Engineer: The site on this polyketide cyclase from Actinomycetota mixes greasy side chains with charged ones, spread over helices, strands and loops. How does a nanobody cover the hydrophobic surface without leaving polar groups stranded?

The target sequence is: MARYVGTVQSNRPADEVFEDLADFTSVAQWDPGVASCEHTGGRKGEVGCRFHVVQDTTGPDIGIDYAITEIEHPRRVVLRGTNAWLVSIDVIVVEPTATGCEVTYDATIKLKGPLALADPLMSLGLKRIGAKAKKGLTDHVNA

The starting nanobody is: QVQLQESGGGLVQPGGSLRLSCAASGTPLNPINVGWYRQAPGKERELVASIVLFDSPIYAESVEGRFTISRDNVKNTLYLQMNSLKPEDTAMYYCRDGASDSWGQGTQVTVSS

Modelled complex:
């Protein structure tokens, strides 16, 4: 199991930033590791809204199917991603501040199967991906 | 099940270069965790380089800047380009598929003048 938590600041209103990020198709605009994200089912902004994310790799295309499992407008959304190899739980929280808002992205990845024990290489890899994604997220919510 | 076969080891002088190959068969190389490890006589097996989580390369500090891990999707092969080789790089080198915890048989690298 690997976990990354990143916090960024925005000068934009919390409600506006939350609604943009809760539409997970936006992830393709800010996460440099994401090649595309398409809405695949359910109603946007509701539990059960589904997306298909394609990761940008030098190997084969890697798809992850996400669904909103919890949402509390306009502050918090939980997405669960899965494919053949992993489950990802991504929590996005947006809190108002005096000058705009603070966005927290909290991602947990667990490998499927009997080898799903803690793996320090997975933690390091997620930390590197998270650092790149944090830069993109910061730019996006301040654009 | 993935089957892994390393090649490209050999004897080389200090400062030289080698390119190791790990041919995968049975299934495609997994996209989540594949890498190279090495074991010198009397020492524990250690990480050399790994590609984790969608092309995130990680290197041991001792090889960073000298070694490059890569893969070829068409050939289903993992590579380790080793430059500026030193005697302390002498070891048996192993390919690993981290999703299935599968290992190859190893290929010997010997750096000696």
């Amino acid at each position: 199991m690997a976990r990354y938590v990143g916090t960024v600041q925005s000068n934009r209103p919390a409600d506006e930033v939350f609604e943009d990020l809760a539409d997970f198709t936006s992830v393709a605009q800010w996460d440099p590791g994401v090649a595309s994200c398409e809405h695949t089912g359910g109603r946007k902004g509701e539990v059960g809204c589904r997306f298909h994310v394609v990761q940008d790799t030098t190997g084969p295309d890697i798809g992850i199917d996400y669904a909103i499992t919890e949402i509390e407008h306009p502050r918090r959304v939980v997405l669960r991603g899965t494919n053949a190899w992993l489950v990802s739980i991504d929590v996005i929280v947006v809190e108002p501040t005096a000058t705009g808002c603070e966005v927290t992205y909290d991602a947990t990845i667990k490998l499927k199967g009997p080898l799903a024990l803690a793996d320090p290489l997975m933690s390091l890899g997620l930390k590197r991906i998270g650092a790149k994604a944090k830069k993109g997220l910061t730019d996006h919510v301040n654009a | 099940q993935v089957q892994l076969q390393e090649s490209g080891g050999g004897l080389v002088q200090p400062g030289g270069s080698l390119r190791l190959s790990c041919a995968a068969s049975g299934t495609p190389l997994n996209p989540i965790n594949v890498g190279w490890y090495r074991q010198a006589p009397g020492k524990e097996r250690e990480l050399v380089a790994s590609i984790v989580l969608f092309d995130s390369p990680i290197y041991a500090e001792s090889v960073e800047g000298r070694f490059t891990i890569s893969r070829d999707n068409v050939k289903n092969t993992l590579y380790l380009q080793m430059n500026s080789l030193k005697p302390e790089d002498t070891a048996m080198y192993y390919c690993r598929d981290g999703a299935s915890d599968s290992w190859g048989q190893g290929t010997q690298v010997t750096v000696s003048s």

Analyst: Every structure and outcome here is a prediction, with no binding measurement behind it. Numbering is sequential along each chain, not by an antibody scheme. Initially, binder CDR2 lies against the target's L121 to I129 stretch and its loop around T57, while CDR1 reaches target W85 and D119.

Engineer: Every substitution I name is in the binder. What does V52M+S100R+D101S do?

Analyst: It is predicted to be harmful. In the parent sequence, CDR2's V52 rests on target L121, while in CDR3, D101 meets target L115 and S100 grazes it. The mutant has no reliable pose, so its contacts cannot explain the loss.

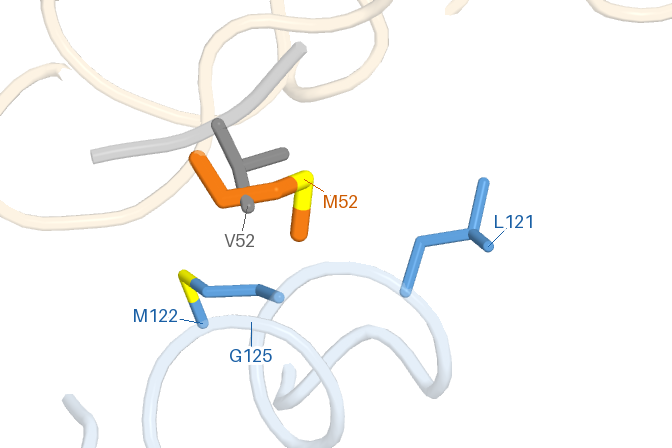
V52M beside target L121, M122 and G125, with the old side chain gray, the new one orange and target residues blue. Here and below, any dashes link polar atoms that lie close in one sampled model; some don't hold up in repeat predictions, and the text doesn't count them.

Engineer: And F54M+A99G+S100T?

Analyst: This too is predicted to be harmful. CDR2's F54 sits among target Q55, T57, I62 and I64, while A99 and S100 only brush target L115. Losing the flat ring may matter, but the mutant cannot be placed with confidence.

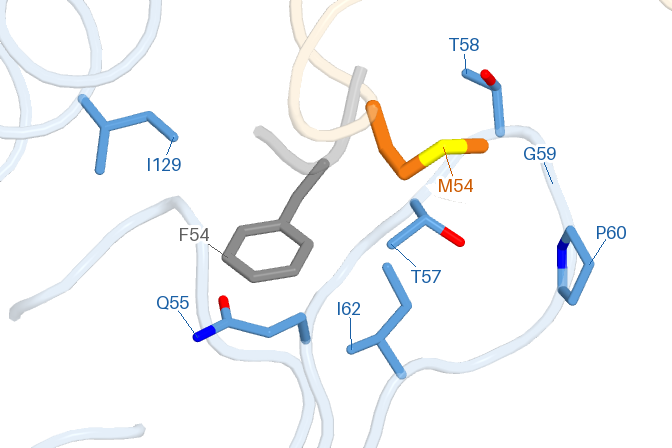
F54M near target Q55, T57 and I62.

Engineer: What about L29F+L53W+G98V?

Analyst: That is predicted to be very helpful, and becomes the parent sequence. In CDR2, L53 touches target M122, G125, L126 and I129. Tryptophan keeps those, adds target A2, I109, L111 and L117, and hydrogen-bonds to the backbone of target M122. The indole probably fills hydrophobic space that leucine cannot reach, while its NH finds a partner. Neither F29 nor V98 makes steady contact, though W53's share is not isolated.

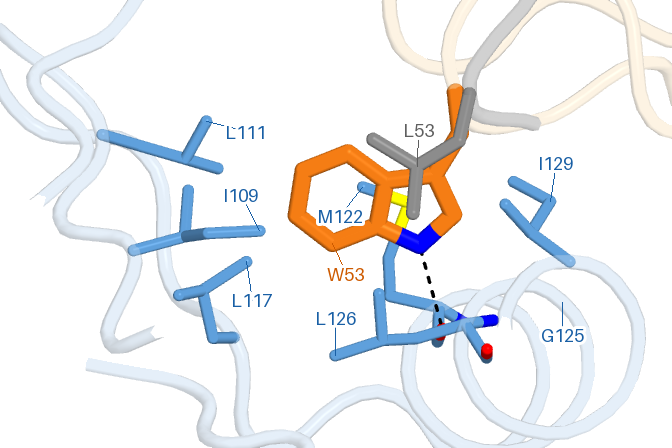
L53W among target I109, L111, M122, L126 and I129.

Engineer: How does S56A+P57F fare?

Analyst: It is predicted to be helpful and is carried forward. Both positions are in CDR2. S56 touches target I129, and alanine adds target G125, perhaps suiting this nonpolar helix face better. P57 only skims target R128, whereas F57 hydrogen-bonds to it. That bond uses the binder's backbone, so it says little for the ring itself.

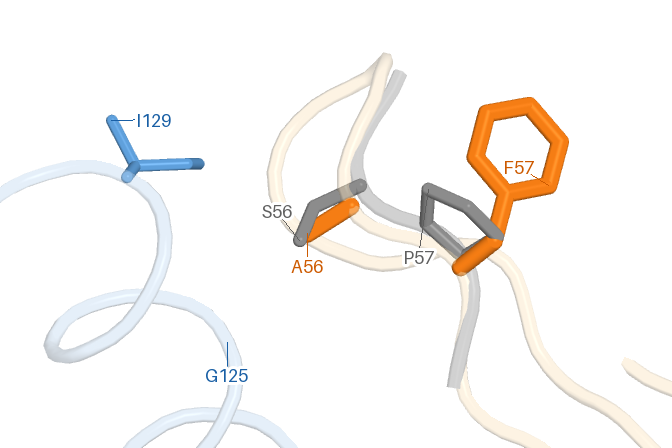
S56A+P57F with target G125 and I129.

Engineer: Take I32V+V52W.

Analyst: The pair is predicted to be very harmful, and the pose shifts. CDR1 position 32 trades target L111 and M122 for W85 and L115. W52 adds target L111 and A118 to valine's L121 and M122, but binder N33 loses its hydrogen bond to target D119. The extra bulk may be pushing the nanobody out of register.

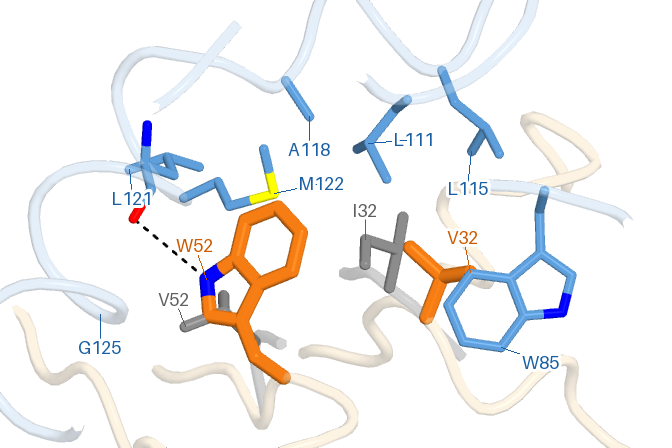
V52W+I32V with target W85, L111, L121 and M122.

Engineer: What happens with P31S+I58V?

Analyst: It is predicted to be strongly harmful. CDR1's P31 lies against target W85, and CDR2's I58 against target L121 and L124. Both substitutions remove hydrophobic surface, a plausible cost, but no dependable pose emerges to confirm it.

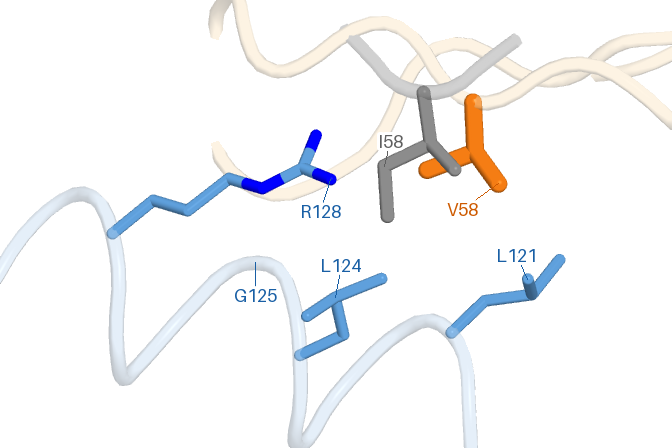
I58V beside target L121 and L124.

Engineer: And F54L+D55G+F57V?

Analyst: Together they are predicted to be very harmful. In the parent sequence, F54 nestles against target I62, W85 and L86, D55 grazes target D56, and F57 bonds to target R128. The mutant's placement is uncertain. Leucine may fit the ring's space poorly, or glycine may loosen the loop.

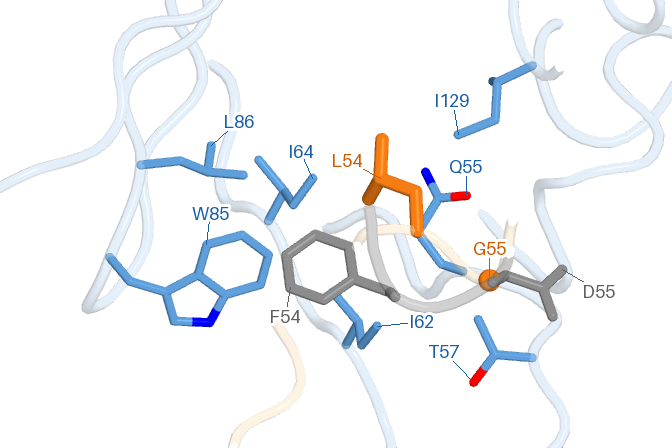
F54L+D55G near target T57, I62, W85 and L86.

Engineer: What of P31D+N33G+D55S?

Analyst: This mutant is predicted to be markedly harmful. Position 31 leaves target W85 for P60. Glycine at 33 loses the hydrogen bond to target D119 and keeps just a trace of contact with target M122, while S55 makes only glancing contacts. Binder F54 gains a backbone hydrogen bond with target T58, apparently too little to offset the CDR1 losses.

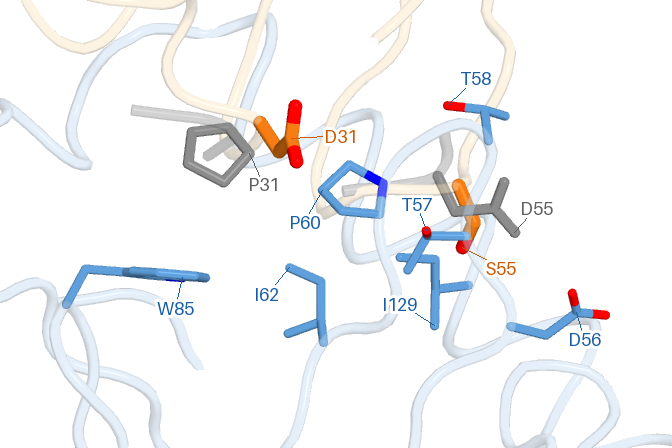
P31D+D55S with target D56, T58, P60 and W85.

Engineer: How about N30E+I32L+I58K?

Analyst: It is predicted to be very harmful. N30 only brushes target W85, but I32 sits against target L111 and M122, and I58 against target L121 and L124. A charge beside those leucines could be costly, though without a credible pose the cause stays open.

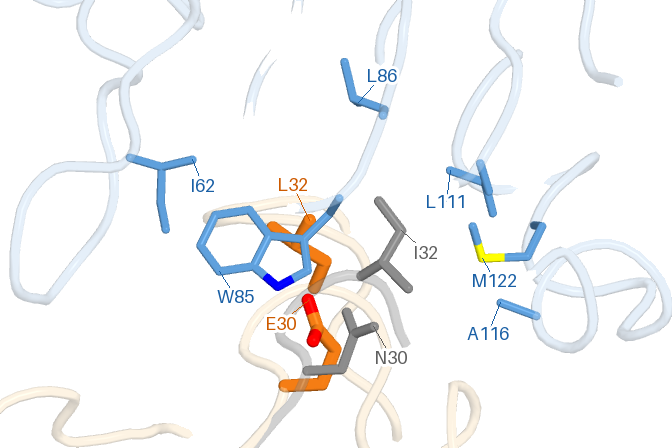
I32L+N30E laid onto the parent pose, near target W85, L111 and M122.

Engineer: What does W53L+A56T+F57K give?

Analyst: A result predicted to be severely harmful. Leucine at 53 falls back to its original four contacts, giving up target A2, I109, L111, L117 and the hydrogen bond to target M122. T56 swaps target I129 for R128, and K57 loses the backbone bond to that arginine. This supports a major role for tryptophan, although the other substitutions may contribute.

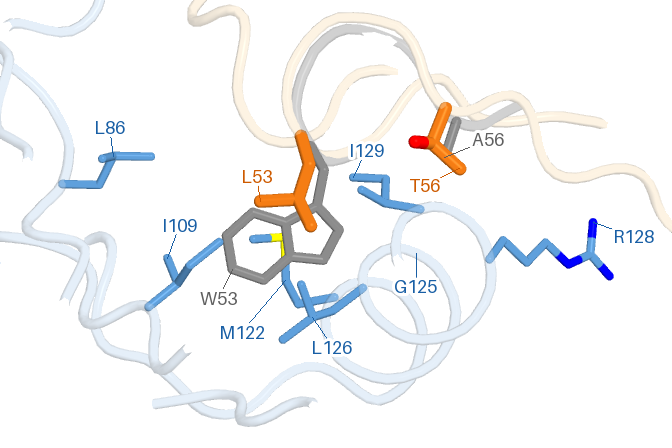
W53L+A56T with target I109, M122, R128 and I129.

Engineer: And P31S+N33S+I58M?

Analyst: That combination is predicted to be very harmful. It replaces the proline on target W85, the asparagine bonded to target D119, and the isoleucine on target L121 and L124. Serine may be too short to reach the aspartate, but the mutant settles into no trustworthy pose.

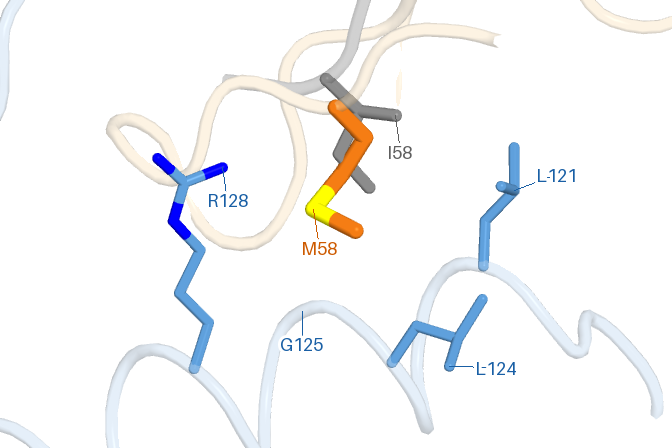
I58M beside target L121 and L124.

Engineer: What about V52G+D55L?

Analyst: These are predicted to be strongly harmful. Glycine removes the side chain touching target L121 and M122, and leucine replaces an aspartate that grazes target D56. The new contacts are uncertain. With methionine and tryptophan at 52 also in losing mutants, valine's compact shape may be the fit there.

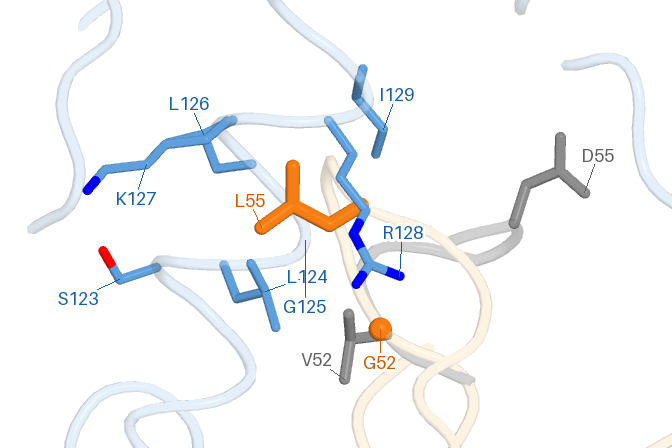
D55L+V52G laid onto the parent pose, near target L124, G125 and R128.

Engineer: Consider N30M+I32L.

Analyst: It is predicted to be very harmful. Position 30 hardly touches target W85 before or after. L32 moves onto that tryptophan, abandoning target L111 and M122, and binder W53 loses target L117. Since valine at 32 also loses those two partners, isoleucine's length and branching together seem to matter.

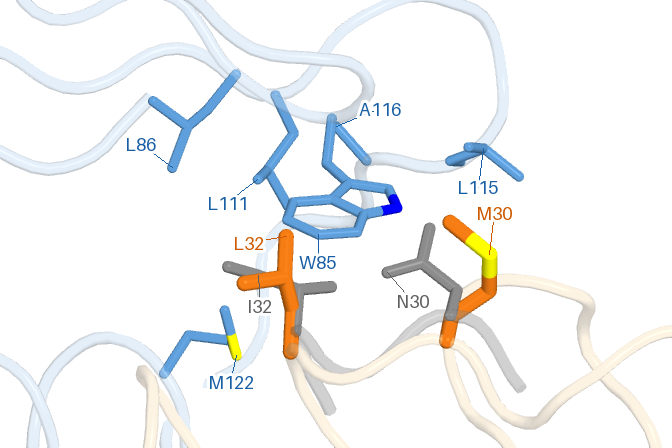
I32L+N30M with target W85, L111 and M122.

Engineer: How does D55N+A56Y+F57H do?

Analyst: It is predicted to be helpful, and becomes the parent sequence. Where D55 merely grazes target D56, asparagine hydrogen-bonds to the backbones of target G33 and D56 and touches target T58. An amide can donate hydrogen bonds, and probably also avoids repulsion between the aspartates. Y56 keeps target G125 and I129 and extends to R128 and K132, whose long side chains suit an aromatic neighbour. H57 loses the bond to target R128, while framework N73 gains one to target T58's backbone. The credit cannot be divided.

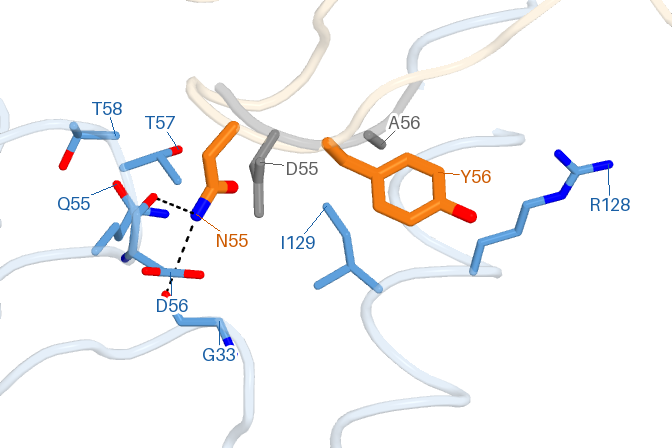
A56Y+D55N with target G33, D56, T58, R128 and I129.

Engineer: And N33I+S50L+F54W?

Analyst: This set is predicted to be very harmful. Isoleucine cannot replace N33's side-chain hydrogen bond to target D119. S50, in CDR2, only skims target L121, and F54 already meets target Q55, I62, W85 and L86, so larger residues might crowd. No reliable pose is available to check this.

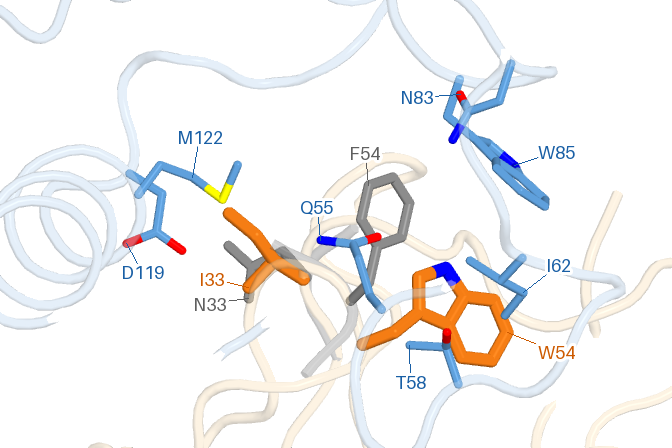
F54W+N33I laid onto the parent pose, near target I62, W85, D119 and M122.

Engineer: What does N30T+V98M+A99V do?

Analyst: It is predicted to be strongly harmful. N30 still only brushes target W85, while in CDR3, V98 now touches target D119 and A99 touches target L115. Larger side chains may not fit there, but the mutant's pose is too uncertain to say.

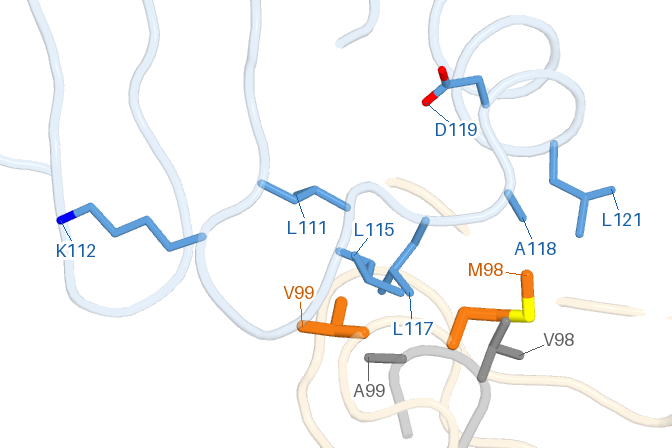
V98M+A99V near target L115, A118 and D119.

Engineer: Which design is best overall?

Analyst: The one carrying L29F+L53W+D55N+S56Y+P57H+G98V. It is predicted to be far better than the start, with a confidently modelled interface.

Its sequence is: QVQLQESGGGLVQPGGSLRLSCAASGTPFNPINVGWYRQAPGKERELVASIVWFNYHIYAESVEGRFTISRDNVKNTLYLQMNSLKPEDTAMYYCRDVASDSWGQGTQVTVSS

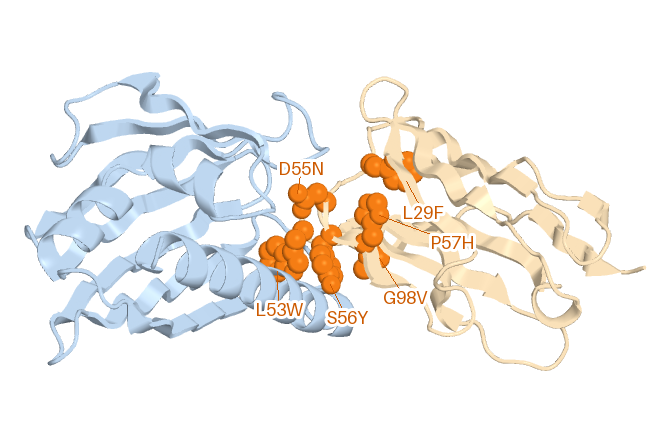
The final complex, target pale blue and binder pale orange, with side chains that differ from the start as orange spheres.

Engineer: So what does this target want from a binder?

Analyst: The predictions favor an interface led by CDR2. Tryptophan at 53 reaches between target I109, L111 and the helix bearing M122. Phenylalanine at 54 covers target I62, W85 and L86, an amide at 55 bonds to loop backbone, and tyrosine at 56 lies along target R128 to K132. Compact V52 and I58 cover target L121. In CDR1, the predictions favor proline at 31 against target W85, isoleucine at 32 against target L111 and M122, and asparagine at 33 for target D119.

They disfavor resizing 32, 52, 54 or 58, shrinking 53, removing the amide at 33, and putting charge at 31 or 58. Because every mutant combines substitutions, each single-position preference remains an inference.